Substitutions in an antibody Fv against a Bacillota cupin domain

The target is a cupin domain from Bacillota: MVVKLNNMEKQVRSELKGGKGDIHFLNCVSKDTIPNCRLLSYMTIPPEGSIGEHEHVEETECYVIKSGKGVVIDNGKKIDISAGDVVITGNGDVHSVINTENEDLEILAFIVLN

The starting antibody Fv, with its heavy (HC) and light (LC) chains each numbered sequentially: VH: QVQLQESGPGLVKPSETLSLTCTVSGFSKRNGPRHWVRQAPGKGLEWLGVIRRGGKAHYNTPFTSRLTISVDTSKNQFSLKLSSVTAADTAVYYCARFVDDDGEHWGQGTLVTVSS VL: EIVLTQSPDFQSVTPKEKVTITCRASQSVYSALHWYQQKPDQSPKLLIKHASTLESGIPSRFSGSGSGTDFTLTINSLEAEDAATYYCQQRLQYPWTFGQGTKLEIK

A model of the two together, with the target as the first chain:
């Protein structure tokens, strides 16, 4: 199966998890397309945008940073991120992400059920 | 709408353990992080710590050896225990949830006095 | 630990005047800075989230600005009911911290 970019569902989430701004999603697959995966999406975080602090229980979220720079707050600790970095959060951990630059922060995000 | 209410003894003797419970009522789509904040009389606000629904807690540095925050999901409650209290722990104690989906919610606060 | 320093500590103000309160962070908190109002014997009340976003139900005379280390809360036309203590708070990283507070009184 190949999912073409122009067939992906577009979604805008405002103040996601209590963050700032509008987060733009391209949802790569519908729910239940990939076993044990409840999300596979491209996310675009605009300048000064953020996804608020949230936790993952019985699942693992992975962010692959495609382009841009920002910070992740990993269990209350600030860590710089840039293109090529991978952020892994699960096992009851919490994270938030902030775009610290004047360019979009682009992330491939997916969630695997434990 | 979510409502929070603190309960527990208003008077605690020095060297003993201060114990408070926050009861959460009302509908919420999400079990957000559960925080404790305190305010000594005439002083500013002090963040004590947080507990997640997964059970992981984080405490403000001065309290790491004395403070325990716990959750009872079956009763929709979370608790604070602060051991080895002194007069410096006299304060109004607030429970709070900082979740934008349902807005931000604070309890009314409860004064705990540490005195012989 | 991120220290937040407010200015002034205290201000006596005439109704209808513009009031400005500042908050300076010891290191960048980007936009993770929030403002609270607290009246005597009441819980803190959120006014401004993420430096500049007005919380639902808060009068439009309140506004916030700034990013990084320097932030401002503004009350454009002070009302008698605005007499209170105001706190800034950062939520960038643990421990979450508050400023020392700014008390506003009515002349």
């Amino acid at each position: 199966m190949v999912v073409k970019l122009n067939n992906m569902e577009k979604q805008v989430r405002s103040e996601l998890k209590g963050g700032k701004g509008d987060i733009h999603f391209l949802n790569c697959v519908s729910k239940d397309t990939i076993p044990n995966c409840r999300l596979l999406s491209y996310m675009t975080i605009p300048p000064e945008g953020s996804i608020g602090e949230h936790e993952h229980v019985e699942e693992t979220e992975c962010y692959v940073i495609k382009s841009g720079k920002g910070v992740v707050i990993d269990n209350g600790k600030k860590i710089d991120i840039s293109a090529g970095d991978v952020v892994i959060t699960g096992n009851g951990d919490v994270h938030s992400v902030i775009n610290t630059e004047n360019e979009d922060l682009e992330i491939l995000a997916f969630i695997v059920l434990n | 709408q979510v409502q929070l209410q603190e309960s527990g003894p208003g008077l605690v003797k020095p060297s003993e353990t201060l114990s408070l419970t926050c009861t959460v009522s009302g509908f919420s789509k999400r079990n957000g992080p559960r925080h404790w904040v305190r305010q000594a009389p005439g002083k500013g606000l002090e963040w004590l710590g947080v507990i997640r629904r997964g059970g992981k807690a984080h405490y403000n540095t001065p309290f790491t050896s004395r403070l325990t925050i716990s959750v009872d999901t079956s009763k929709n409650q979370f608790s604070l225990k602060l051991s080895s209290v002194t007069a410096a722990d006299t304060a109004v104690y607030y429970c709070a949830r900082f979740v934008d989906d349902d807005g931000e919610h604070w309890g009314q606060g409860t004064l705990v006095t540490v005195s012989s | 630990e991120i220290v937040l320093t407010q200015s002034p500590d205290f201000q006596s103000v005439t109704p209808k005047e513009k009031v400005t309160i500042t908050c300076r962070a010891s290191q960048s908190v980007y936009s993770a800075l929030h403002w609270y109002q607290q009246k005597p014997d009441q819980s803190p009340k959120l006014l401004i989230k993420h430096a500049s976003t007005l919380e639902s139900g808060i009068p439009s005379r309140f506004s916030g600005s700034g990013s990084g280390t320097d932030f401002t809360l503004t009350i454009n036309s002070l009302e008698a009911e605005d007499a209170a203590t105001y706190y800034c708070q950062q939520r960038l990283q643990y421990p979450w911290t508050f400023g020392q507070g700014t008390k506003l009184e009515i002349k």

Every structure and every change in binding described here is a computed prediction, not a measurement.

The first mutant, LC L92W, ranks worse than the starting design. It replaces a leucine in CDR-L3 with a much larger aromatic side chain. Neither antibody can be placed reliably on the target, so there are no contacts to explain the difference. The starting sequence remains the working design, the best so far and the one on which the next mutant is built.

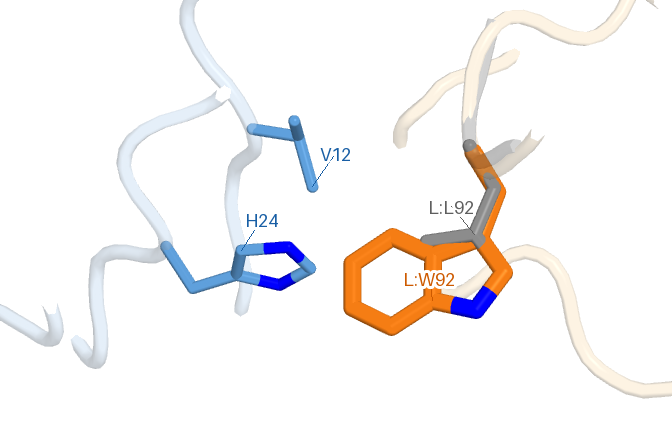
LC L92W near target V12 and H24, with the earlier binder overlaid on the mutant's pose, the old side chain in gray, the new in orange and target residues in blue. In every panel, a dashed line is a polar contact in that particular model; the discussion ignores those that don't recur across predictions.

LC L92N, at the same position, is predicted to impair binding. Asparagine is close to leucine in size but polar, and the binding mode is still uncertain. Neither added bulk nor an amide helps in this background, and the leucine stays.

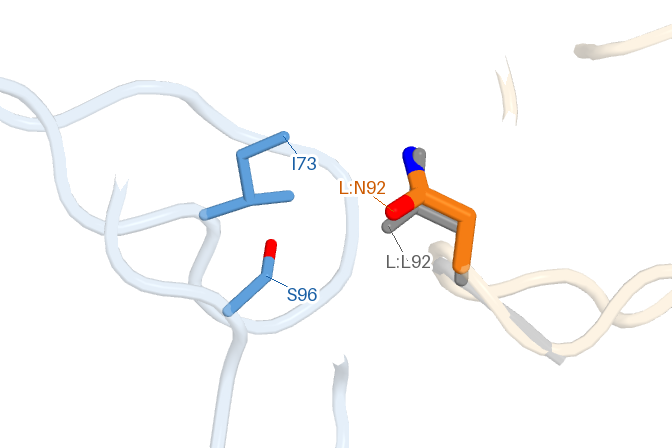
LC L92N near target I73 and S96, with the earlier binder overlaid on the mutant's pose.

In CDR-L2, LC T53R is predicted to diminish binding. A short hydroxyl-bearing side chain gives way to a long, positively charged one, but without a dependable complex the result cannot be traced to any target residue. The threonine is retained.

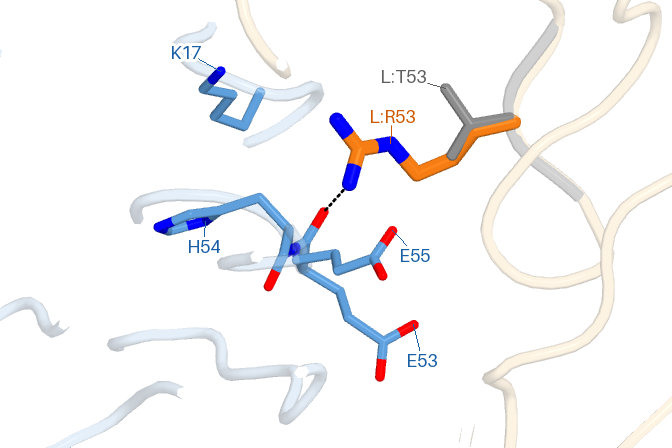
LC T53R near target K17, E53, H54 and E55, with the earlier binder overlaid on the mutant's pose.

The CDR-H1 mutant HC R30N is predicted to bind more tightly and becomes the working design. The antibody now takes up a defined position on the target, although HC N30 itself makes no lasting contact. The benefit may therefore come from removing a long, charged side chain or from a change in the loop's shape. The contacts do not settle which.

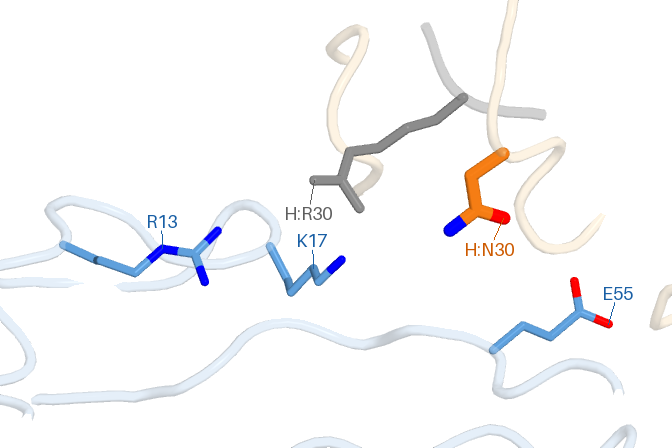
HC R30N with target R13, K17 and E55.

LC S52Y, in CDR-L2, ranks worse than this working design. The serine forms a hydrogen bond with target K20, whereas the tyrosine mutant has no reliable placement. Both side chains carry a hydroxyl, but tyrosine holds it at the far end of a ring, which may be too long and bulky for this spot. The serine stays.

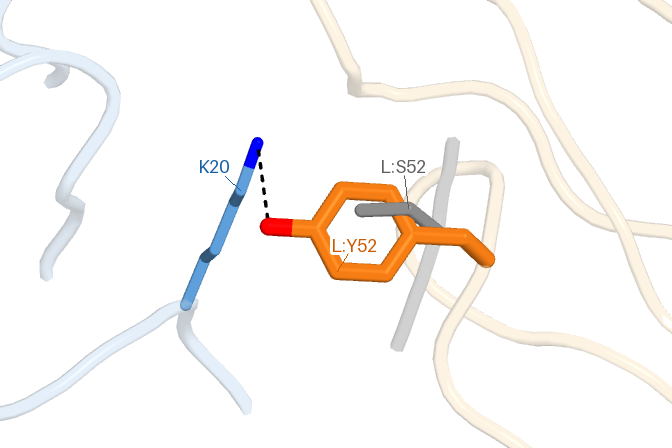
LC S52Y beside target K20.

LC S31F, in CDR-L1, is predicted to boost binding. The serine only grazes target K20, E48 and I98, while the phenylalanine rests against E48. Even a charged residue such as glutamate has a hydrocarbon stem, and the ring plausibly covers surface that serine is too small to reach. Elsewhere, HC R53 gains packing against target E55, and HC V99 loses its packing against target E53. The substitution is carried forward.

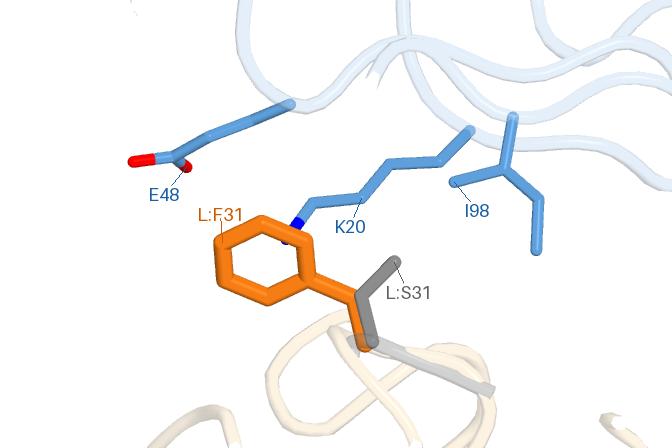
LC S31F with target K20, E48 and I98.

The combination HC H58N + LC Y30Q + LC S52E + LC Y94N is predicted to be severely damaging. In the working design, LC Y30 lies against target V71 and T100. LC Y94 hydrogen-bonds to target E53, sits against N75 and G76, and pairs its backbone with that of G76. LC S52 is now only in light contact with target K20, and HC H58 has no consistent partner. The mutant has no trustworthy binding mode. Losing both tyrosine rings is a plausible cause, but the substitutions cannot be judged separately, and none is kept.

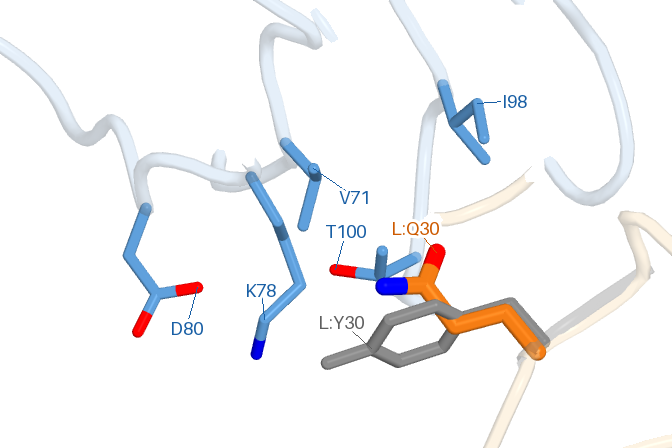
LC Y30Q near target V71, K78, D80, I98 and T100, with the mutant overlaid on the earlier design's pose.

HC D100G, in CDR-H3, is predicted to be advantageous and joins the working design. The aspartate has no stable contact, while the glycine comes just within reach of target K17, G18 and E53. Its neighbor HC V99 regains its packing against target E53, although HC R53 loses both its packing and its salt bridge with target E55. Removing an unpaired negative charge near a target glutamate may relieve repulsion, or glycine's flexibility may let the loop settle closer.

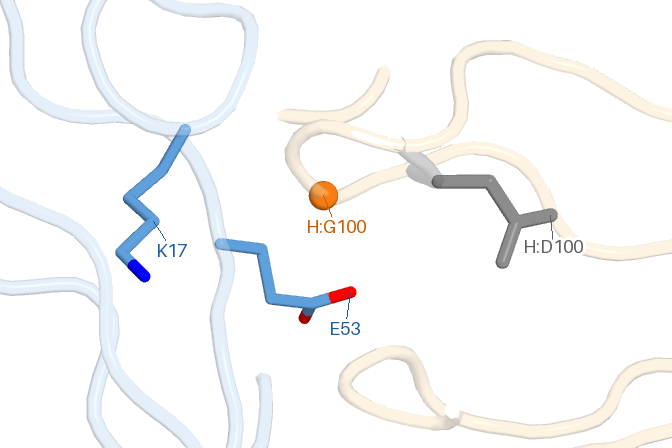
HC D100G near target K17 and E53, with the earlier binder overlaid on the mutant's pose.

HC R34H + HC K56N + LC T53H + LC Y94I ranks far worse. HC position 34 loses its salt bridge to target E55, and HC position 56 trades a salt bridge to target D93 for a hydrogen bond to the backbone of G92. LC I94 holds none of the tyrosine's contacts with target E53, N75 and G76, while LC position 53 stays marginal. HC R52 also switches its salt bridge from target D93 to E53, and HC P33 and V99 lose packing. Stripping positive charge from loops that face acidic residues is probably costly, though no single substitution can be blamed. The working design is unchanged.

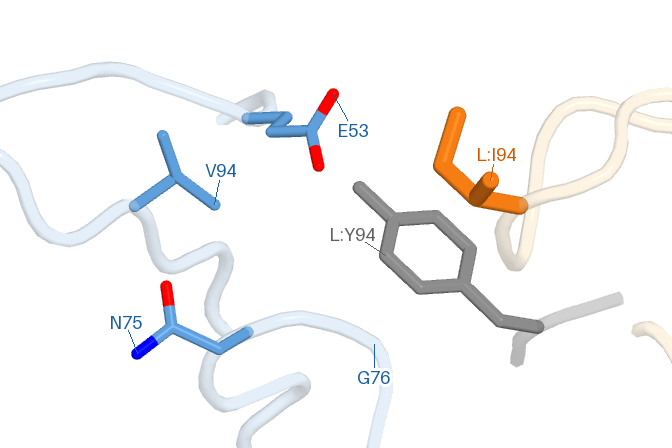
LC Y94I with target E53, N75, G76 and V94.

With LC Y94D alone, the antibody is predicted to bind more tightly. This CDR-L3 aspartate gives up the tyrosine's contacts with target E53 and N75, but keeps the packing and backbone hydrogen bond at G76. HC R52 gains a salt bridge to target E53 and shifts its hydrogen bond with target N75 to that residue's backbone. At target E55, packing by HC R53 returns, while packing by HC P33 and the HC R34 salt bridge disappear. The ring thus appears dispensable, and removing it may give HC R52 room to rearrange. The aspartate is adopted.

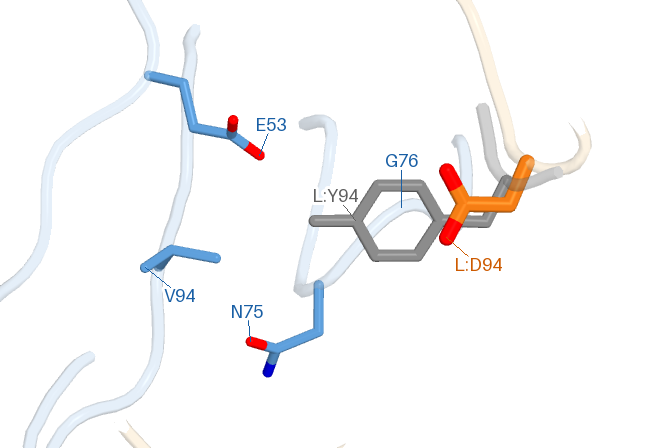
LC Y94D with target E53, N75, G76 and V94.

HC N31R, in CDR-H1, is predicted to be tolerated, with essentially no change in binding. An arginine near target E55 could in principle form a salt bridge, but like the asparagine it only brushes that residue. Nearby opposite charges do not necessarily pair, and the working design keeps the asparagine.

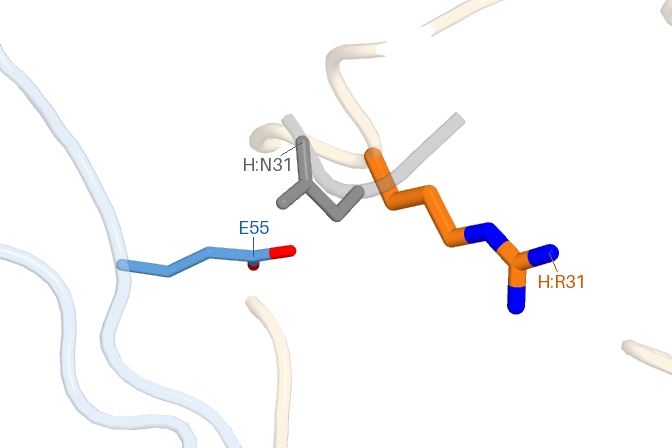
HC N31R beside target E55.

HC N31R + HC G54N + LC Q93E + LC D94L is predicted to improve binding, and all four substitutions are carried forward. The clearest change is in CDR-H2. HC G54 offers only a backbone hydrogen bond to target G92, whereas HC N54 hydrogen-bonds to the backbones of N91 and G92, fits against G92 and also bonds to D93. HC R31 stays at the fringe of target E55, as does LC E93 at target G76 and K78. LC L94 preserves the contacts with target G76, so these do not need an acidic side chain. The HC R52 salt bridge to target E53 and the HC R53 packing against target E55 are lost. The new amide is an attractive explanation for the gain, but it is not tested alone.

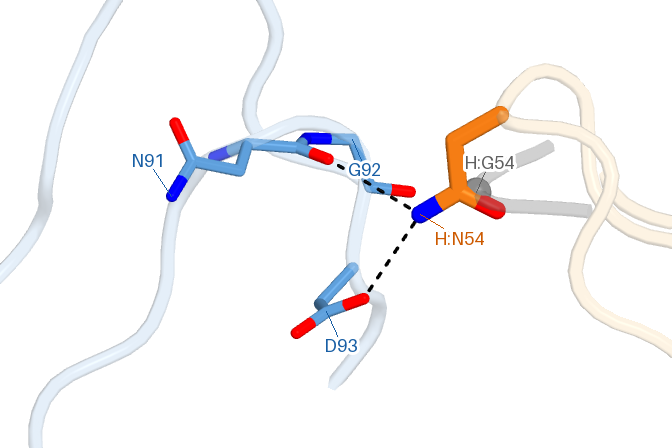
HC G54N with target N91, G92 and D93.

LC L92F is predicted to diminish binding sharply. The leucine rests against target K78. Phenylalanine reaches V71 and I98 as well, and LC E93 gains a salt bridge to K78. However, LC Y30 loses its packing against target V71, and HC D101 loses its salt bridge to target K17. The larger ring may compete with LC Y30 for the same hydrophobic patch and shift the antibody, so that added local contact comes at the expense of the wider interface. The leucine stays.

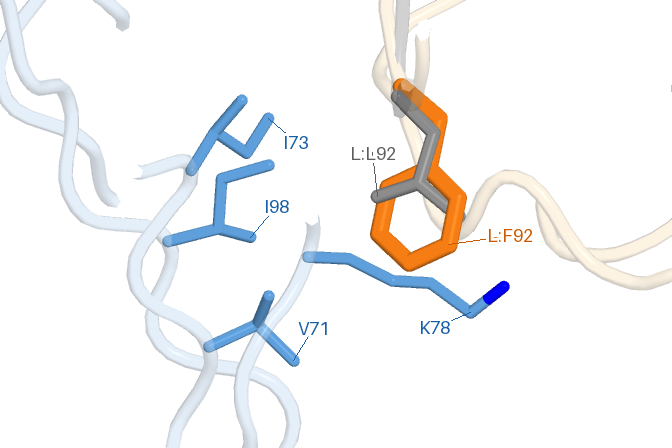
LC L92F with target V71, I73, K78 and I98.

The mutant HC P33K + LC Y30L + LC K49Y + LC S52W is predicted to bind far more weakly. It removes the LC Y30 ring from target V71 and T100, the charge with which framework residue LC K49 pairs with target E15, and the LC S52 hydroxyl that bonds to target K20. HC P33 has only glancing contact with target E53 and V94. No dependable complex emerges, so the individual effects are unknown, although trouble with a large residue at LC position 52 would agree with LC S52Y. The set is discarded.

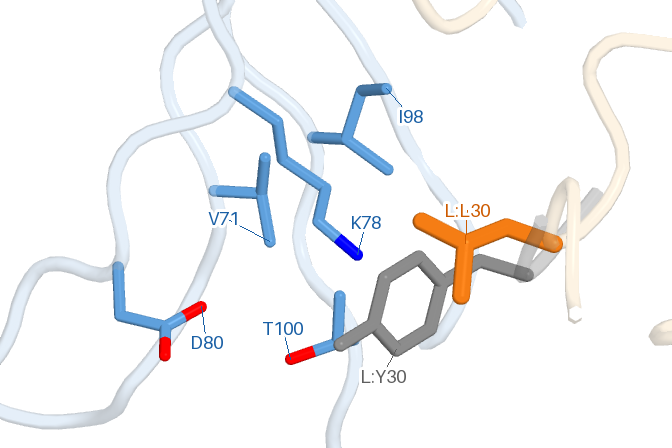
LC Y30L with target V71, K78, D80, I98 and T100.

HC P33V, in CDR-H1, ranks about level with the working design. Valine skims target E53 and V94 much as proline does. HC G100 gains a backbone hydrogen bond with target G18, while HC R52 loses its bond to the backbone of target N75, and these changes may offset each other. The proline is retained.

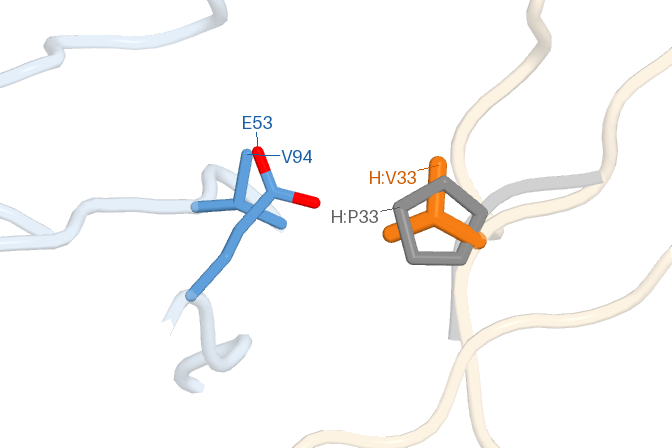
HC P33V with target E53 and V94.

LC E93D, in CDR-L3, is predicted to leave binding about the same. The glutamate lies loosely by target G76 and K78. The shorter aspartate nestles against target K77 and K78, forming a salt bridge with K77 and a hydrogen bond to the backbone of K78, and the LC L94 backbone also bonds to K77. These contacts do not explain the lack of gain, though exposed polar pairs often do little more than repay the cost of shedding water. The glutamate stays.

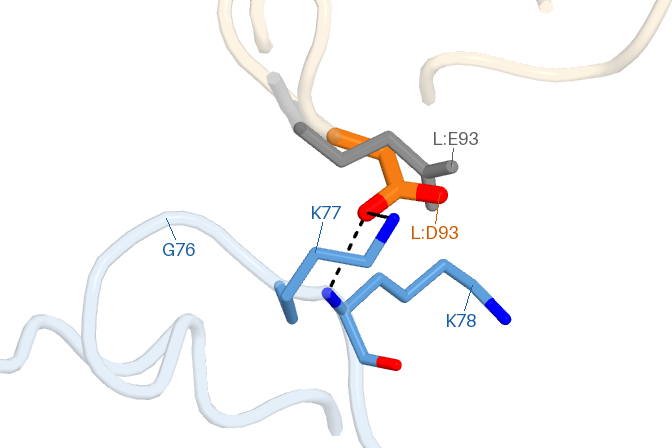
LC E93D with target G76, K77 and K78.

LC Y30F + LC H50Q + LC S52N + LC R91H is predicted to impair binding greatly. In CDR-L2, LC H50 lies along target G19 and K20 and hydrogen-bonds to K20 and the backbone of G18. Glutamine keeps only the G18 bond. LC F30 still covers target V71 and T100 and adds I98, LC N52 still bonds to target K20, and LC position 91 loses only a faint contact with target I73. Meanwhile the unchanged LC F31 loses its packing against target G49, S50 and I98. Poorer packing around LC positions 31 and 50 is a reasonable explanation, though the substitution responsible is not isolated. None is adopted.

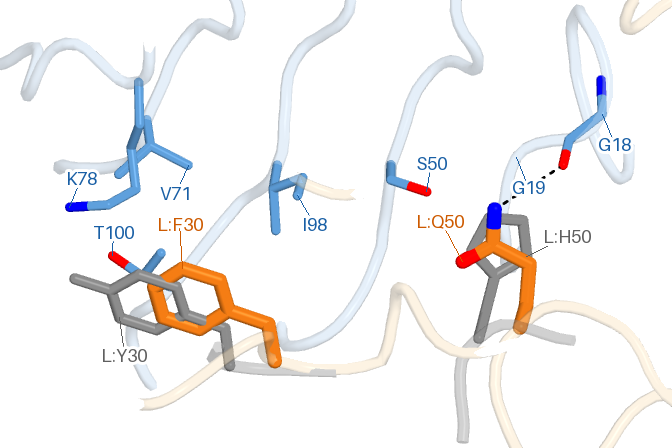
LC H50Q and LC Y30F with target G18, G19, S50, V71, K78, I98 and T100.

HC G32I + HC G100N + LC F31L + LC L92F ranks far worse, and the working design stands. Before the change, the backbone of HC G32 bonds to target E55, HC G100 lies near target K17, G18 and E53, LC F31 spreads over target K20, E48, G49, S50 and I98, and LC L92 meets target K78. Afterward the antibody cannot be placed with confidence. LC L92F is already predicted to be very damaging alone. Replacing the glycines and the LC F31 ring may add strain and reduce packing, but that remains conjecture.

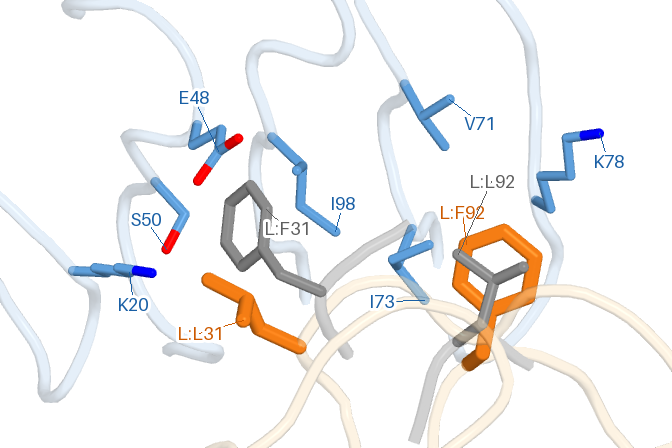
LC F31L and LC L92F with target K20, E48, S50, V71, I73, K78 and I98.

The best design overall is HC R30N + HC N31R + HC G54N + HC D100G + LC S31F + LC Q93E + LC Y94L. It ranks far better than the start and has a confidently modelled interface. Its sequence is: VH: QVQLQESGPGLVKPSETLSLTCTVSGFSKNRGPRHWVRQAPGKGLEWLGVIRRNGKAHYNTPFTSRLTISVDTSKNQFSLKLSSVTAADTAVYYCARFVGDDGEHWGQGTLVTVSS VL: EIVLTQSPDFQSVTPKEKVTITCRASQSVYFALHWYQQKPDQSPKLLIKHASTLESGIPSRFSGSGSGTDFTLTINSLEAEDAATYYCQQRLELPWTFGQGTKLEIK

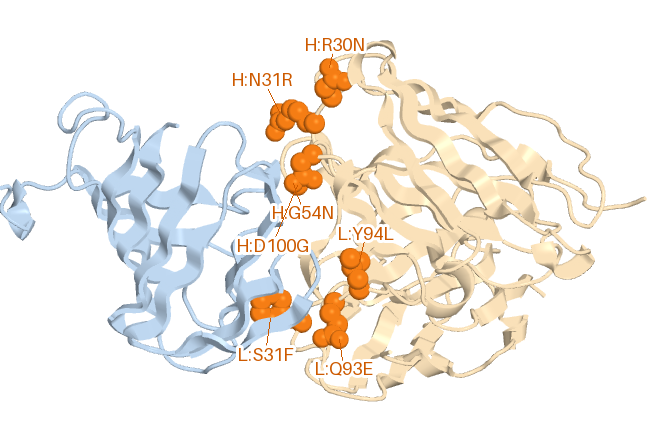
The whole final complex, with the target in pale blue, the binder in pale orange and side chains that differ from the start as orange spheres.

Against this target, the predictions favor a light chain that supplies most of the packing. Aromatic rings suit LC position 30, over target V71 and T100, and LC position 31, over the surface around target E48 and I98. Beside them, LC position 92 does best as a leucine against target K78. LC position 94 needs to keep its backbone paired with target G76, which tyrosine, aspartate and leucine all allow. The target loop from E15 to K20 is matched by LC K49 at E15, HC D101 at K17, the LC H50 ring along G19 and K20, and a small hydrogen-bonding residue at LC position 52.

On the heavy chain, the predictions favor positive charge and hydrogen bonding in CDR-H2. HC R53 pairs with target E55, HC K56 pairs with target D93, HC R52 engages target N75 and V94, and the HC N54 amide meets the target backbone at N91 and G92. Glycine fits HC position 32, whose backbone bonds to target E55. Glycine is also preferred to aspartate at HC position 100, as is asparagine to arginine at HC position 30, although neither makes much contact.

The predictions argue most directly against aromatic bulk at LC positions 52 and 92. They also caution, on the weaker evidence of combined substitutions, against removing the rings at LC positions 30, 31 and 50 or the basic residues that pair with the target's acids. Added contacts are favored only when the rest of the interface can accommodate them, and even then they do not guarantee tighter predicted binding.